The target is 2-C-methyl-D-erythritol 4-phosphate cytidylyltransferase from Bacteroidota.

Target sequence: MNSNLHYIVVAGGSGKRMQTSVPKQYLLLGKIPLIAVTINRLFEAFPEAKCTVVIAEKDQNHWNNASRFIKPEIVVNVAFGGPERFHSVKSALGFVGPNEIVAIHDAVRPLVSTDVLKNGFRVASNSGTAIPVVELCESLREIDGALSKHVDRSHYRLCQTPQFFKSELLLNAYRQSYLHNFTDDATVVEAAGHVIRLIEGNRENIKITTPADLAFAEALLTNTK

Starting binder: MTITFDIPAEARDALMEAVREANIELYRRANADDPDGTYRPRLVFVARFNDDGSVRVELTLVD

Modelled complex:
Amino acid sequence: MNSNLHYIVVAGGSGKRMQTSVPKQYLLLGKIPLIAVTINRLFEAFPEAKCTVVIAEKDQNHWNNASRFIKPEIVVNVAFGGPERFHSVKSALGFVGPNEIVAIHDAVRPLVSTDVLKNGFRVASNSGTAIPVVELCESLREIDGALSKHVDRSHYRLCQTPQFFKSELLLNAYRQSYLHNFTDDATVVEAAGHVIRLIEGNRENIKITTPADLAFAEALLTNTK
Amino acid sequence: MTITFDIPAEARDALMEAVREANIELYRRANADDPDGTYRPRLVFVARFNDDGSVRVELTLVD
């Protein structure tokens, strides 16, 4: 079976860090570096996918160590990131071929479900884009200076990754100049004039940003598949 | 140990497949000699495009 899926795993650039000397994507989740857990999870759904990981060049020793924990049959191409997430993704696009589905994923999201991966690939293959989202569980207030007002949260969703795109749409969209409101890949592609299709994400697919998040993810890994 | 060389862009996929095969063999040999898993060698593949469209490759054996 020929899979045309290409993962881009974003793990570097000038992004935020936990207050440790080790960047968070290289901290252990259980006994395995977080980024390796993430990459191994992605390949459970699509063992024949291609993978490009984007790292900060200064982190290459951390990456070298973490890569030992990736399944040996998984070949990962390394690209070096830039000052913003936009530039980091763009640095990997030279490795993206025609007629691929590209799934752009945060290295610190180890708990994406196989169902989300399969649905994202299918929907993007049919429609061009697929963005996993989950509902908000908390009430929202819109801020206006010192004031605030109620917002109907049923009109909003929280975006996750991987974000799936036909390669031609994604490559065209990344020819735009960087804008500060390009906070995810969906905003870049939408700004190029393409429709963003939403799919259901999974609540467990959190972005790990704190030590508490690591503890939560470790507990979930012992109880989920 | 790192070696650096240039390849044509169209050769990149074939080289990545060779690296996959090497990594599978490296893992098999290491696991046979040290099943506790303290020795985990891997070829790390890094690629950058040159201005002329060819690809600069760095292969690092991490052990």
């Amino acid at each position: 079976m020929n899979s045309n899926l290409h993962y881009i795993v974003v793990a570097g650039g000038s992004g935020k860090r936990m207050q440790t000397s080790v960047p968070k994507q290289y901290l252990l989740l259980g006994k395995i570096p977080l980024i390796a857990v993430t990459i191994n999870r992605l390949f459970e759904a699509f063992p024949e996918a291609k993978c490009t990981v984007v790292i900060a060049e200064k982190d290459q020793n951390h990456w070298n160590n973490a890569s030992r924990f990736i399944k040996p049959e998984i070949v990962v191409n390394v690209a070096f990131g830039g000052p913003e997430r936009f530039h980091s993704v763009k640095s990997a696009l030279g490795f993206v071929g025609p007629n691929e589905i590209v799934a752009i994923h945060d290295a610190v999201r180890p708990l994406v479900s196989t169902d989300v991966l399969k649905n994202g690939f299918r929907v993007a293959s049919n429609s061009g884009t697929a963005i996993p989202v989950v509902e908000l569980c908390e009430s929202l207030r819109e801020i206006d200076g010192a004031l605030s007002k109620h917002v109907d949260r049923s009109h909003y969703r929280l975006c996750q990754t991987p974000q799936f795109f036909k390669s031609e749409l994604l490559l065209n969209a990344y020819r735009q100049s960087y804008l500060h409101n390009f906070t995810d890949d969906a905003t870049v592609v939408e700004a190029a004039g393409h429709v963003i299709r939403l799919i259901e994400g999974n609540r467990e697919n959190i972005k790990i940003t704190t030590p508490a998040d690591l503890a939560f993810a470790e507990a979930l890994l012992t109880n989920t598949k | 140990m790192t070696i650096t060389f240039d390849i044509p862009a169209e050769a990149r996929d074939a080289l990545m497949e060779a690296v996959r095969e090497a990594n599978i063999e490296l893992y098999r040999r290491a696991n046979a000699d040290d099943p506790d898993g303290t020795y985990r060698p891997r070829l790390v593949f890094v690629a950058r495009f040159n201005d002329d469209g060819s690809v600069r490759v760095e292969l690092t054996l991490v052990d």

All structures and binding effects described here are computed predictions, not measurements.

With R42L and A47S, the binder is predicted to beat the starting design. Agree or disagree? Disagree; predicted binding is far worse. Binder Arg42, on the second strand, hydrogen-bonds to the backbone of target Ser67, Ile70 and Ile74. Leucine still rests against target Ser67 and Arg68, but its side chain cannot form hydrogen bonds. Ser47, on the same strand, gains bonds to target Asn77 and Val78. Losing the arginine is the likelier cause, though this step does not separate the mutations.

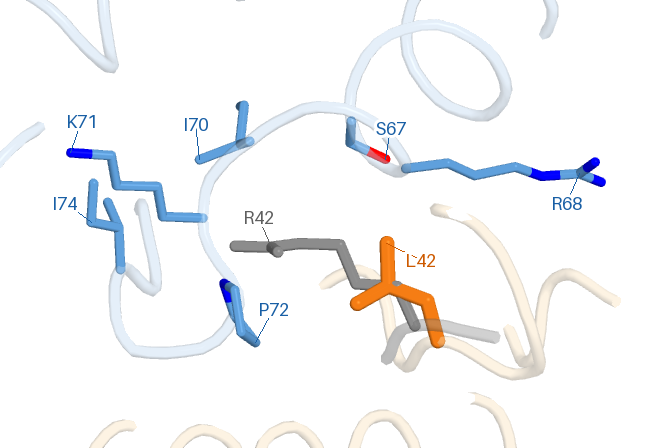
R42L near target Ser67, Ile70 and Ile74, with the old side chain gray, the new one orange and target residues blue. Dashes in these pictures mark polar contacts in a single prediction; the discussion ignores those that don't recur across predictions.

Do R20V and R42Q hurt binding? Yes, the predicted loss is large, and the binder has no reliable placement. Arg20, on its first helix, had hydrogen-bonded to the backbone of target Glu73 and lain against Val75. Valine cannot supply that bond, and glutamine at 42 is shorter than arginine and uncharged, so the pair probably weakens two anchors at once.

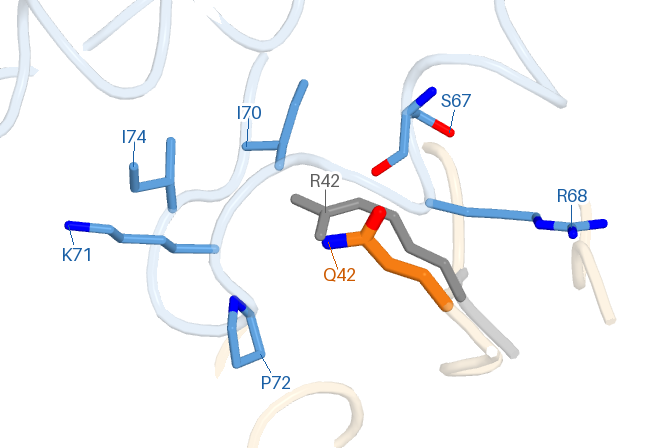
R42Q near target Ser67, Ile70 and Ile74.

Should a variant with N23R and F45R be a priority to make? No; predicted binding falls sharply, and its position on the target is uncertain. The binder's helical Asn23 only grazed target Pro72, while its strand residue Phe45 lay against target Asn77 and paired backbones with Val78. Long, charged side chains may suit these uncharged neighbors poorly, but either mutation could be responsible.

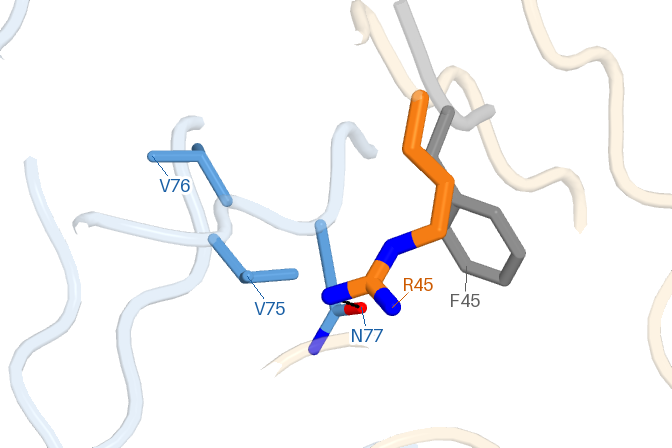
F45R near target Val75, Val76 and Asn77.

How does the variant with R12L and I24N fare against the running best? It is predicted to fare far worse. Both mutations lie on the binder's first helix. Leu12 keeps the contact that arginine made with target Phe95, but Asn24 only skims target Pro72 and Glu73, where isoleucine fitted closely. A polar amide is plausibly a poor partner for the proline ring, although R12L may contribute too.

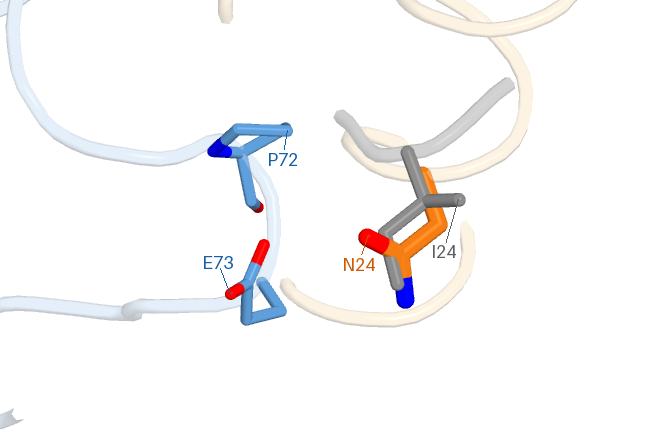
I24N near target Pro72 and Glu73.

Do R20L and I24F improve binding? No, they make predicted binding much worse, with no dependable model of the complex. Leucine cannot reproduce the hydrogen bond from binder Arg20 to target Glu73. Phenylalanine keeps position 24 hydrophobic, but its ring may be too bulky beside target Pro72.

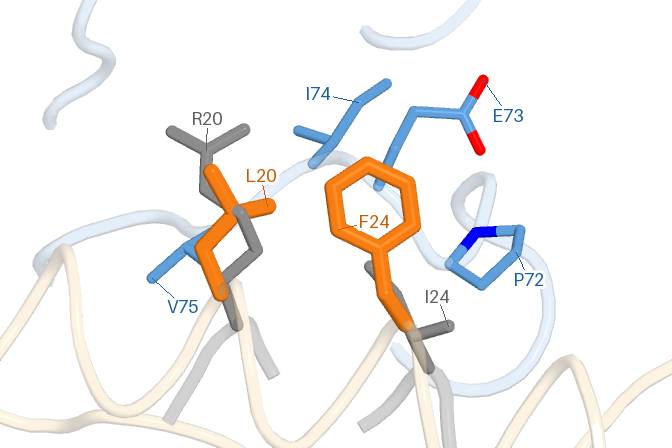
R20L and I24F near target Pro72, Glu73 and Val75.

The variant with I24Y and R42Q is predicted to outdo the running best. Agree or disagree? Disagree; it is expected to bind far worse, and it finds no settled position. Another aromatic ring replaces binder Ile24 beside target Pro72, while glutamine may fail to reach the target backbone atoms that Arg42 held. Neither mutation is tested alone, so the blame cannot be divided.

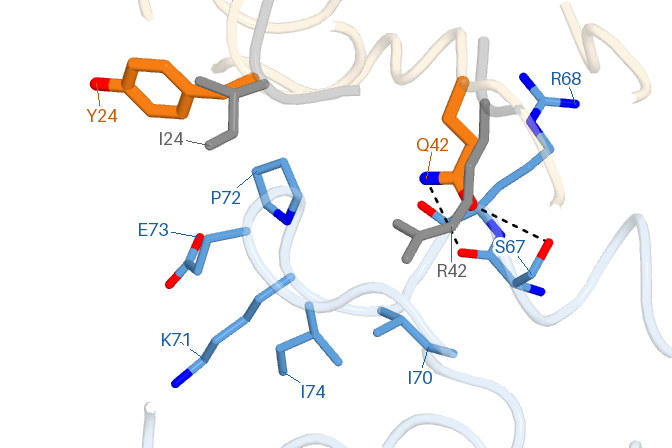
R42Q and I24Y near target Ser67, Ile70, Pro72 and Ile74.

Does V44E hurt binding? Yes, by a wide margin in the prediction. Val44, on the binder's second strand, sits against target Asn64. Glutamate instead hydrogen-bonds to target Trp63 and Ser67, while binder Val46 and Arg48 lose contact with target Phe80. The new bonds probably fail to repay the cost of stripping water from a charged group and disturbing the strand's fit.

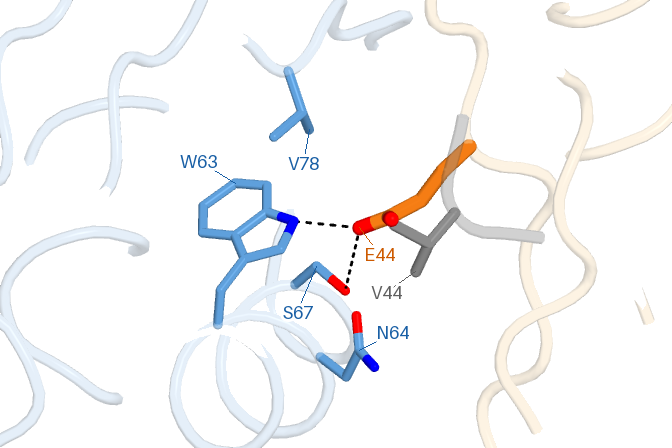
V44E near target Trp63, Asn64 and Ser67.

Does R48M deserve priority? No, predicted binding falls. Arg48, further along the same binder strand, forms a salt bridge with target Glu57 and leans on Phe80. Methionine does neither and merely brushes target Phe95. This single mutation suggests that a long side chain is not enough here and that the positive tip matters.

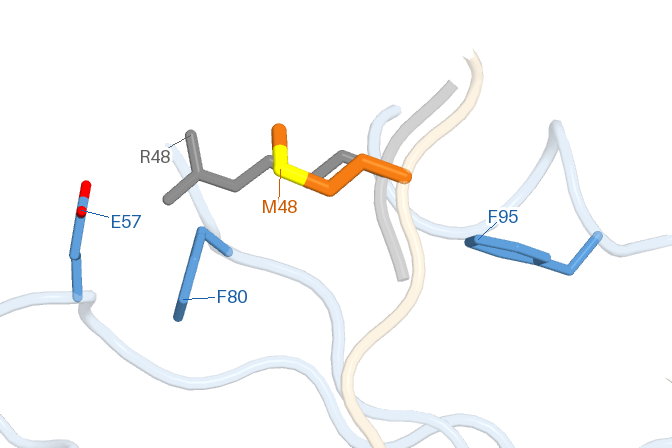
R48M near target Glu57, Phe80 and Phe95.

How do R20L and R48D together compare with the running best? They fare much worse in the prediction, which cannot place the binder with confidence. Leu20 gives up the side-chain bond to the backbone of target Glu73. Asp48 replaces the partner of target Glu57 with a like charge, which could turn attraction into repulsion.

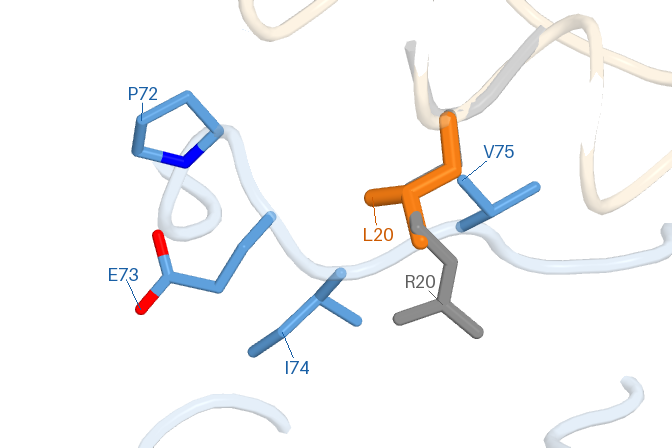
R20L near target Pro72, Glu73 and Val75.

Do Y39E and V55I improve binding? Yes, predicted binding rises, and both mutations carry forward into a new running best. Binder position 39 is in a loop and position 55 is on the third strand. Neither touches the target consistently before or after, and binder Ile24 even loses contact with target Pro72. The contacts do not explain the gain.

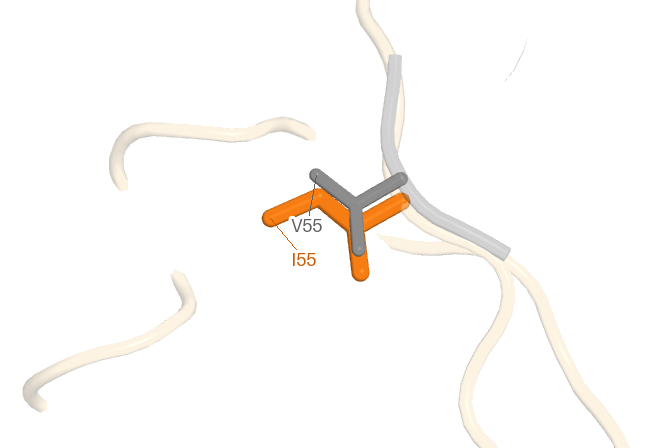
V55I, with no target residue close enough to be drawn.

The A47P variant is predicted to bind better than the running best. Agree or disagree? Disagree; it is predicted to be far worse, with no trustworthy placement. In the running best, binder Ala47 touches target Phe95 and forms a backbone hydrogen bond with Val78. Proline has no backbone NH and restricts the strand's shape, which may disrupt that pairing in this design.

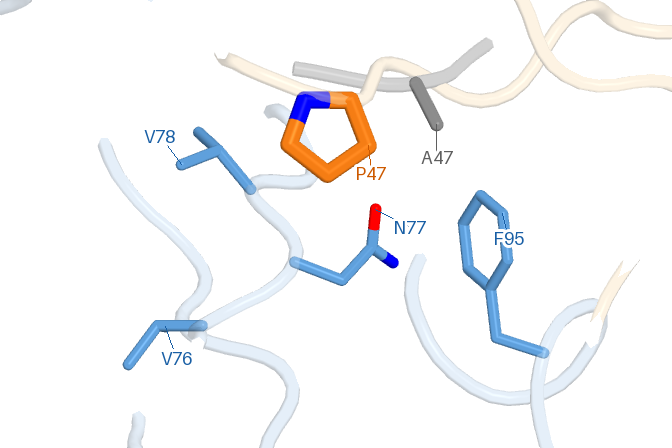
A47P near target Asn77, Val78 and Phe95, with the variant laid onto the earlier design's pose.

Do R40Y and A47P together hurt binding? No, they are predicted to help, and both enter the running best. In the binder's loop, Arg40 lay against target Arg68 and Phe69 and bonded to Arg68 through its backbone. Tyr40 keeps a backbone bond to Arg68, rests against Arg68 and Pro72, and hydrogen-bonds to the backbone of Ile70. Binder Asn23 and Ile24 also settle against Pro72, while Pro47 touches target Phe95 without the bond to Val78.

This variant differs from the previous one only by R40Y, so tyrosine accounts for the rescue. It plausibly secures the loop and removes a positive charge next to target Arg68. Whether the proline itself helps is unknown.

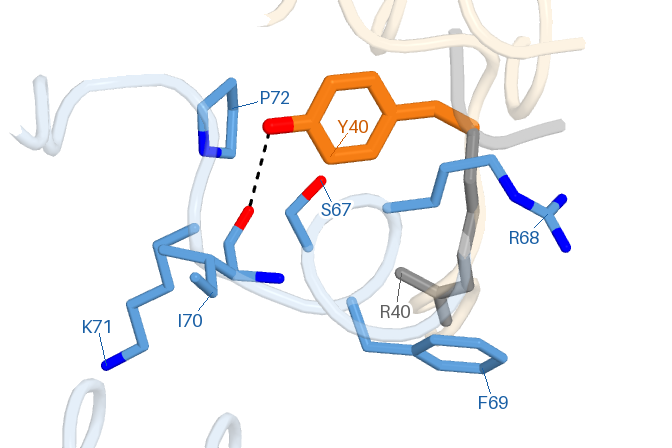
R40Y near target Arg68, Ile70 and Pro72.

Should N23S be prioritized? No; predicted binding drops steeply. Binder Asn23 now sits snugly against target Pro72, which the shorter serine hardly reaches. Binder Thr38 and Tyr40 also lose their close fit with target Ile32 and Arg68, respectively. Despite a few new contacts elsewhere, the helix seems to need a side chain long enough to meet the proline.

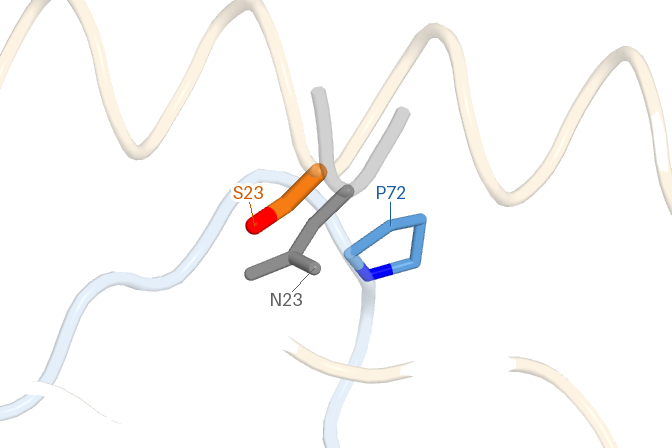
N23S near target Pro72.

How does the variant with R12G and R42K fare? Its predicted binding is far below the running best's. Binder Arg12 had only a faint contact with target Phe95, which glycine loses. Lys42 stays against target Ser67 and Arg68 but drops the bonds to the backbone of Ile70 and Ile74, and binder Tyr40 loses its backbone bond to Arg68. Arginine's broad hydrogen-bonding tip seems to matter beyond its charge, though glycine could also loosen the helix.

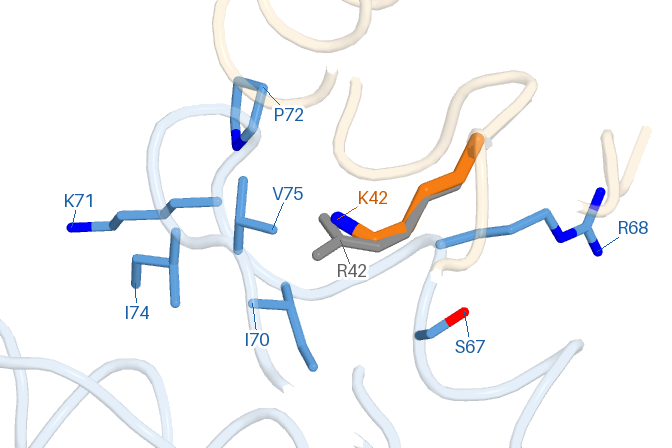
R42K near target Ser67, Arg68, Ile70 and Ile74.

Do V46F and P47Y improve binding? No, they are expected to weaken it greatly. On the binder's second strand, Phe46 keeps valine's contacts with target Val78 and Phe80 and adds Gln60, while Tyr47 still meets target Phe95. Binder Phe49, however, loses its contact with Phe95. The added rings may crowd the strand, with no way to tell which matters more.

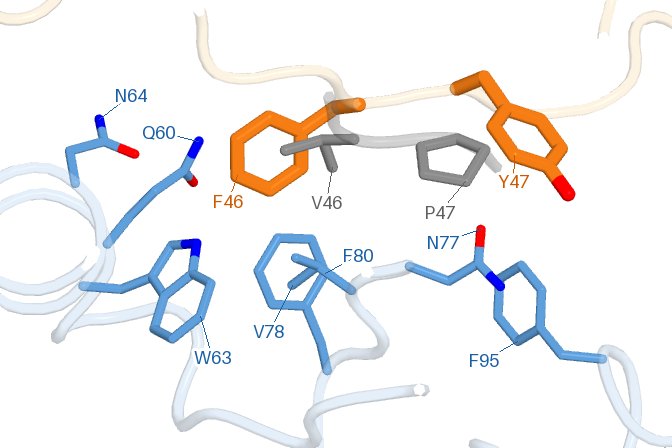
V46F and P47Y near target Gln60, Val78, Phe80 and Phe95.

The E39Y variant is predicted to surpass the running best. Agree or disagree? Disagree; predicted binding is much weaker. In the running best, binder Glu39 now forms a salt bridge with target Arg68. Restoring tyrosine removes it, and the ring lies along target Phe69 to Pro72. Tyr39 gains a backbone bond to Arg68 as Tyr40 loses its own, suggesting that the loop shifts. The charge pair appears more valuable than the broader contact.

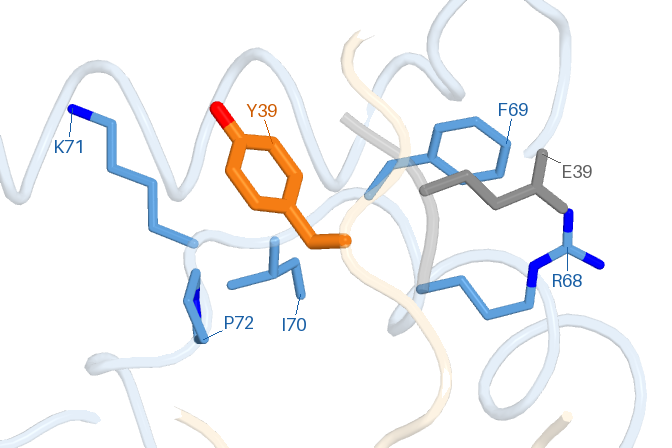
E39Y near target Arg68, Phe69 and Pro72.

Do M16I and Y40W hurt binding? Yes, predicted binding declines. On the binder's helix, Ile16 touches target Val75 as methionine did. Trp40 retains the backbone bond to target Arg68 and the contact with Pro72, but loses the bond to Ile70 and the close fit against Arg68. Tyrosine's hydroxyl may be what is missed, although M16I cannot be ruled out.

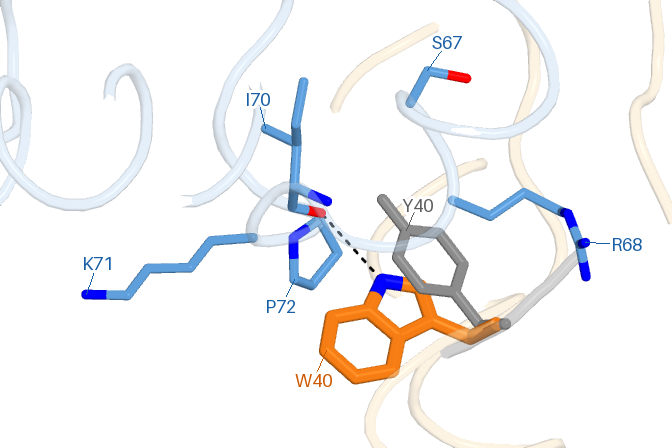
Y40W near target Arg68, Ile70 and Pro72.

Is F45Y worth prioritizing? Yes; predicted binding rises, and the variant becomes the running best. Binder Phe45 now only skims target Val76, Asn77 and Val78, and tyrosine extends that light contact to Val75. Binder Val19 also meets target Val75, but it does so in several poorer variants too. The hydroxyl may suit a partly exposed site, though the contacts offer no clear explanation.

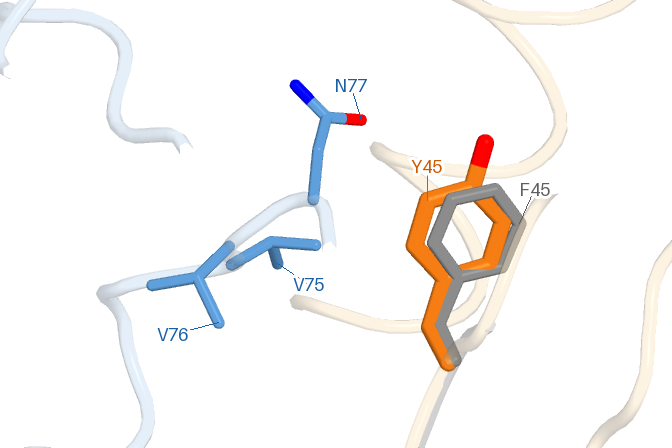
F45Y near target Val75, Val76 and Asn77.

The best design overall carries Y39E, R40Y, F45Y, A47P and V55I. Its interface is modelled with confidence, and it is predicted to bind far better than the starting design.

Final binder: MTITFDIPAEARDALMEAVREANIELYRRANADDPDGTEYPRLVYVPRFNDDGSIRVELTLVD

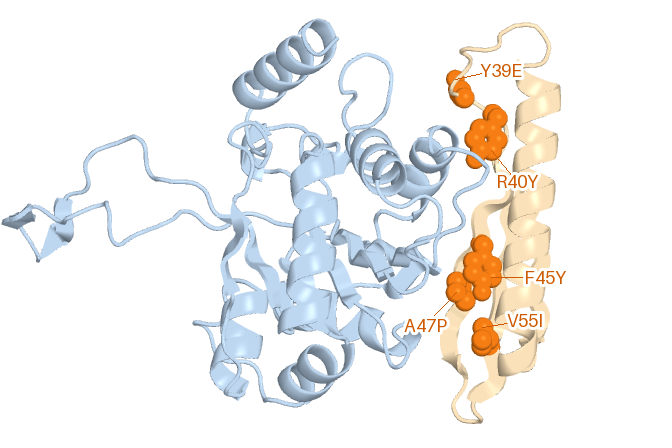
The final complex, with the target pale blue, the binder pale orange and side chains that differ from the start as orange spheres.

For this target, the predictions favor a binder that grips the stretch from Ser67 to Val75. In the binder's loop and second strand, that means an acidic residue at 39 to pair with target Arg68, tyrosine at 40 to meet Pro72 and the Ile70 backbone, and arginine at 42 to bond to the backbone of Ile70 and Ile74. On the helix, the favored designs keep Arg20 for the backbone of target Glu73, with Asn23, Ile24 and Tyr27 around Pro72, and Met16 and Val19 against Val75.

Further along the strand, the predictions favor compact valines at binder positions 44 and 46, tyrosine at 45, and Arg48 opposite target Glu57, with Phe49 resting on target Phe95. They argue against an acid at 44, serine at 23, methionine at 48, and proline at 47 without Tyr40. Replacing Arg20 or Arg42, or putting rings at 24 or at 46 and 47, also looks unfavorable, though that evidence comes only from paired mutations.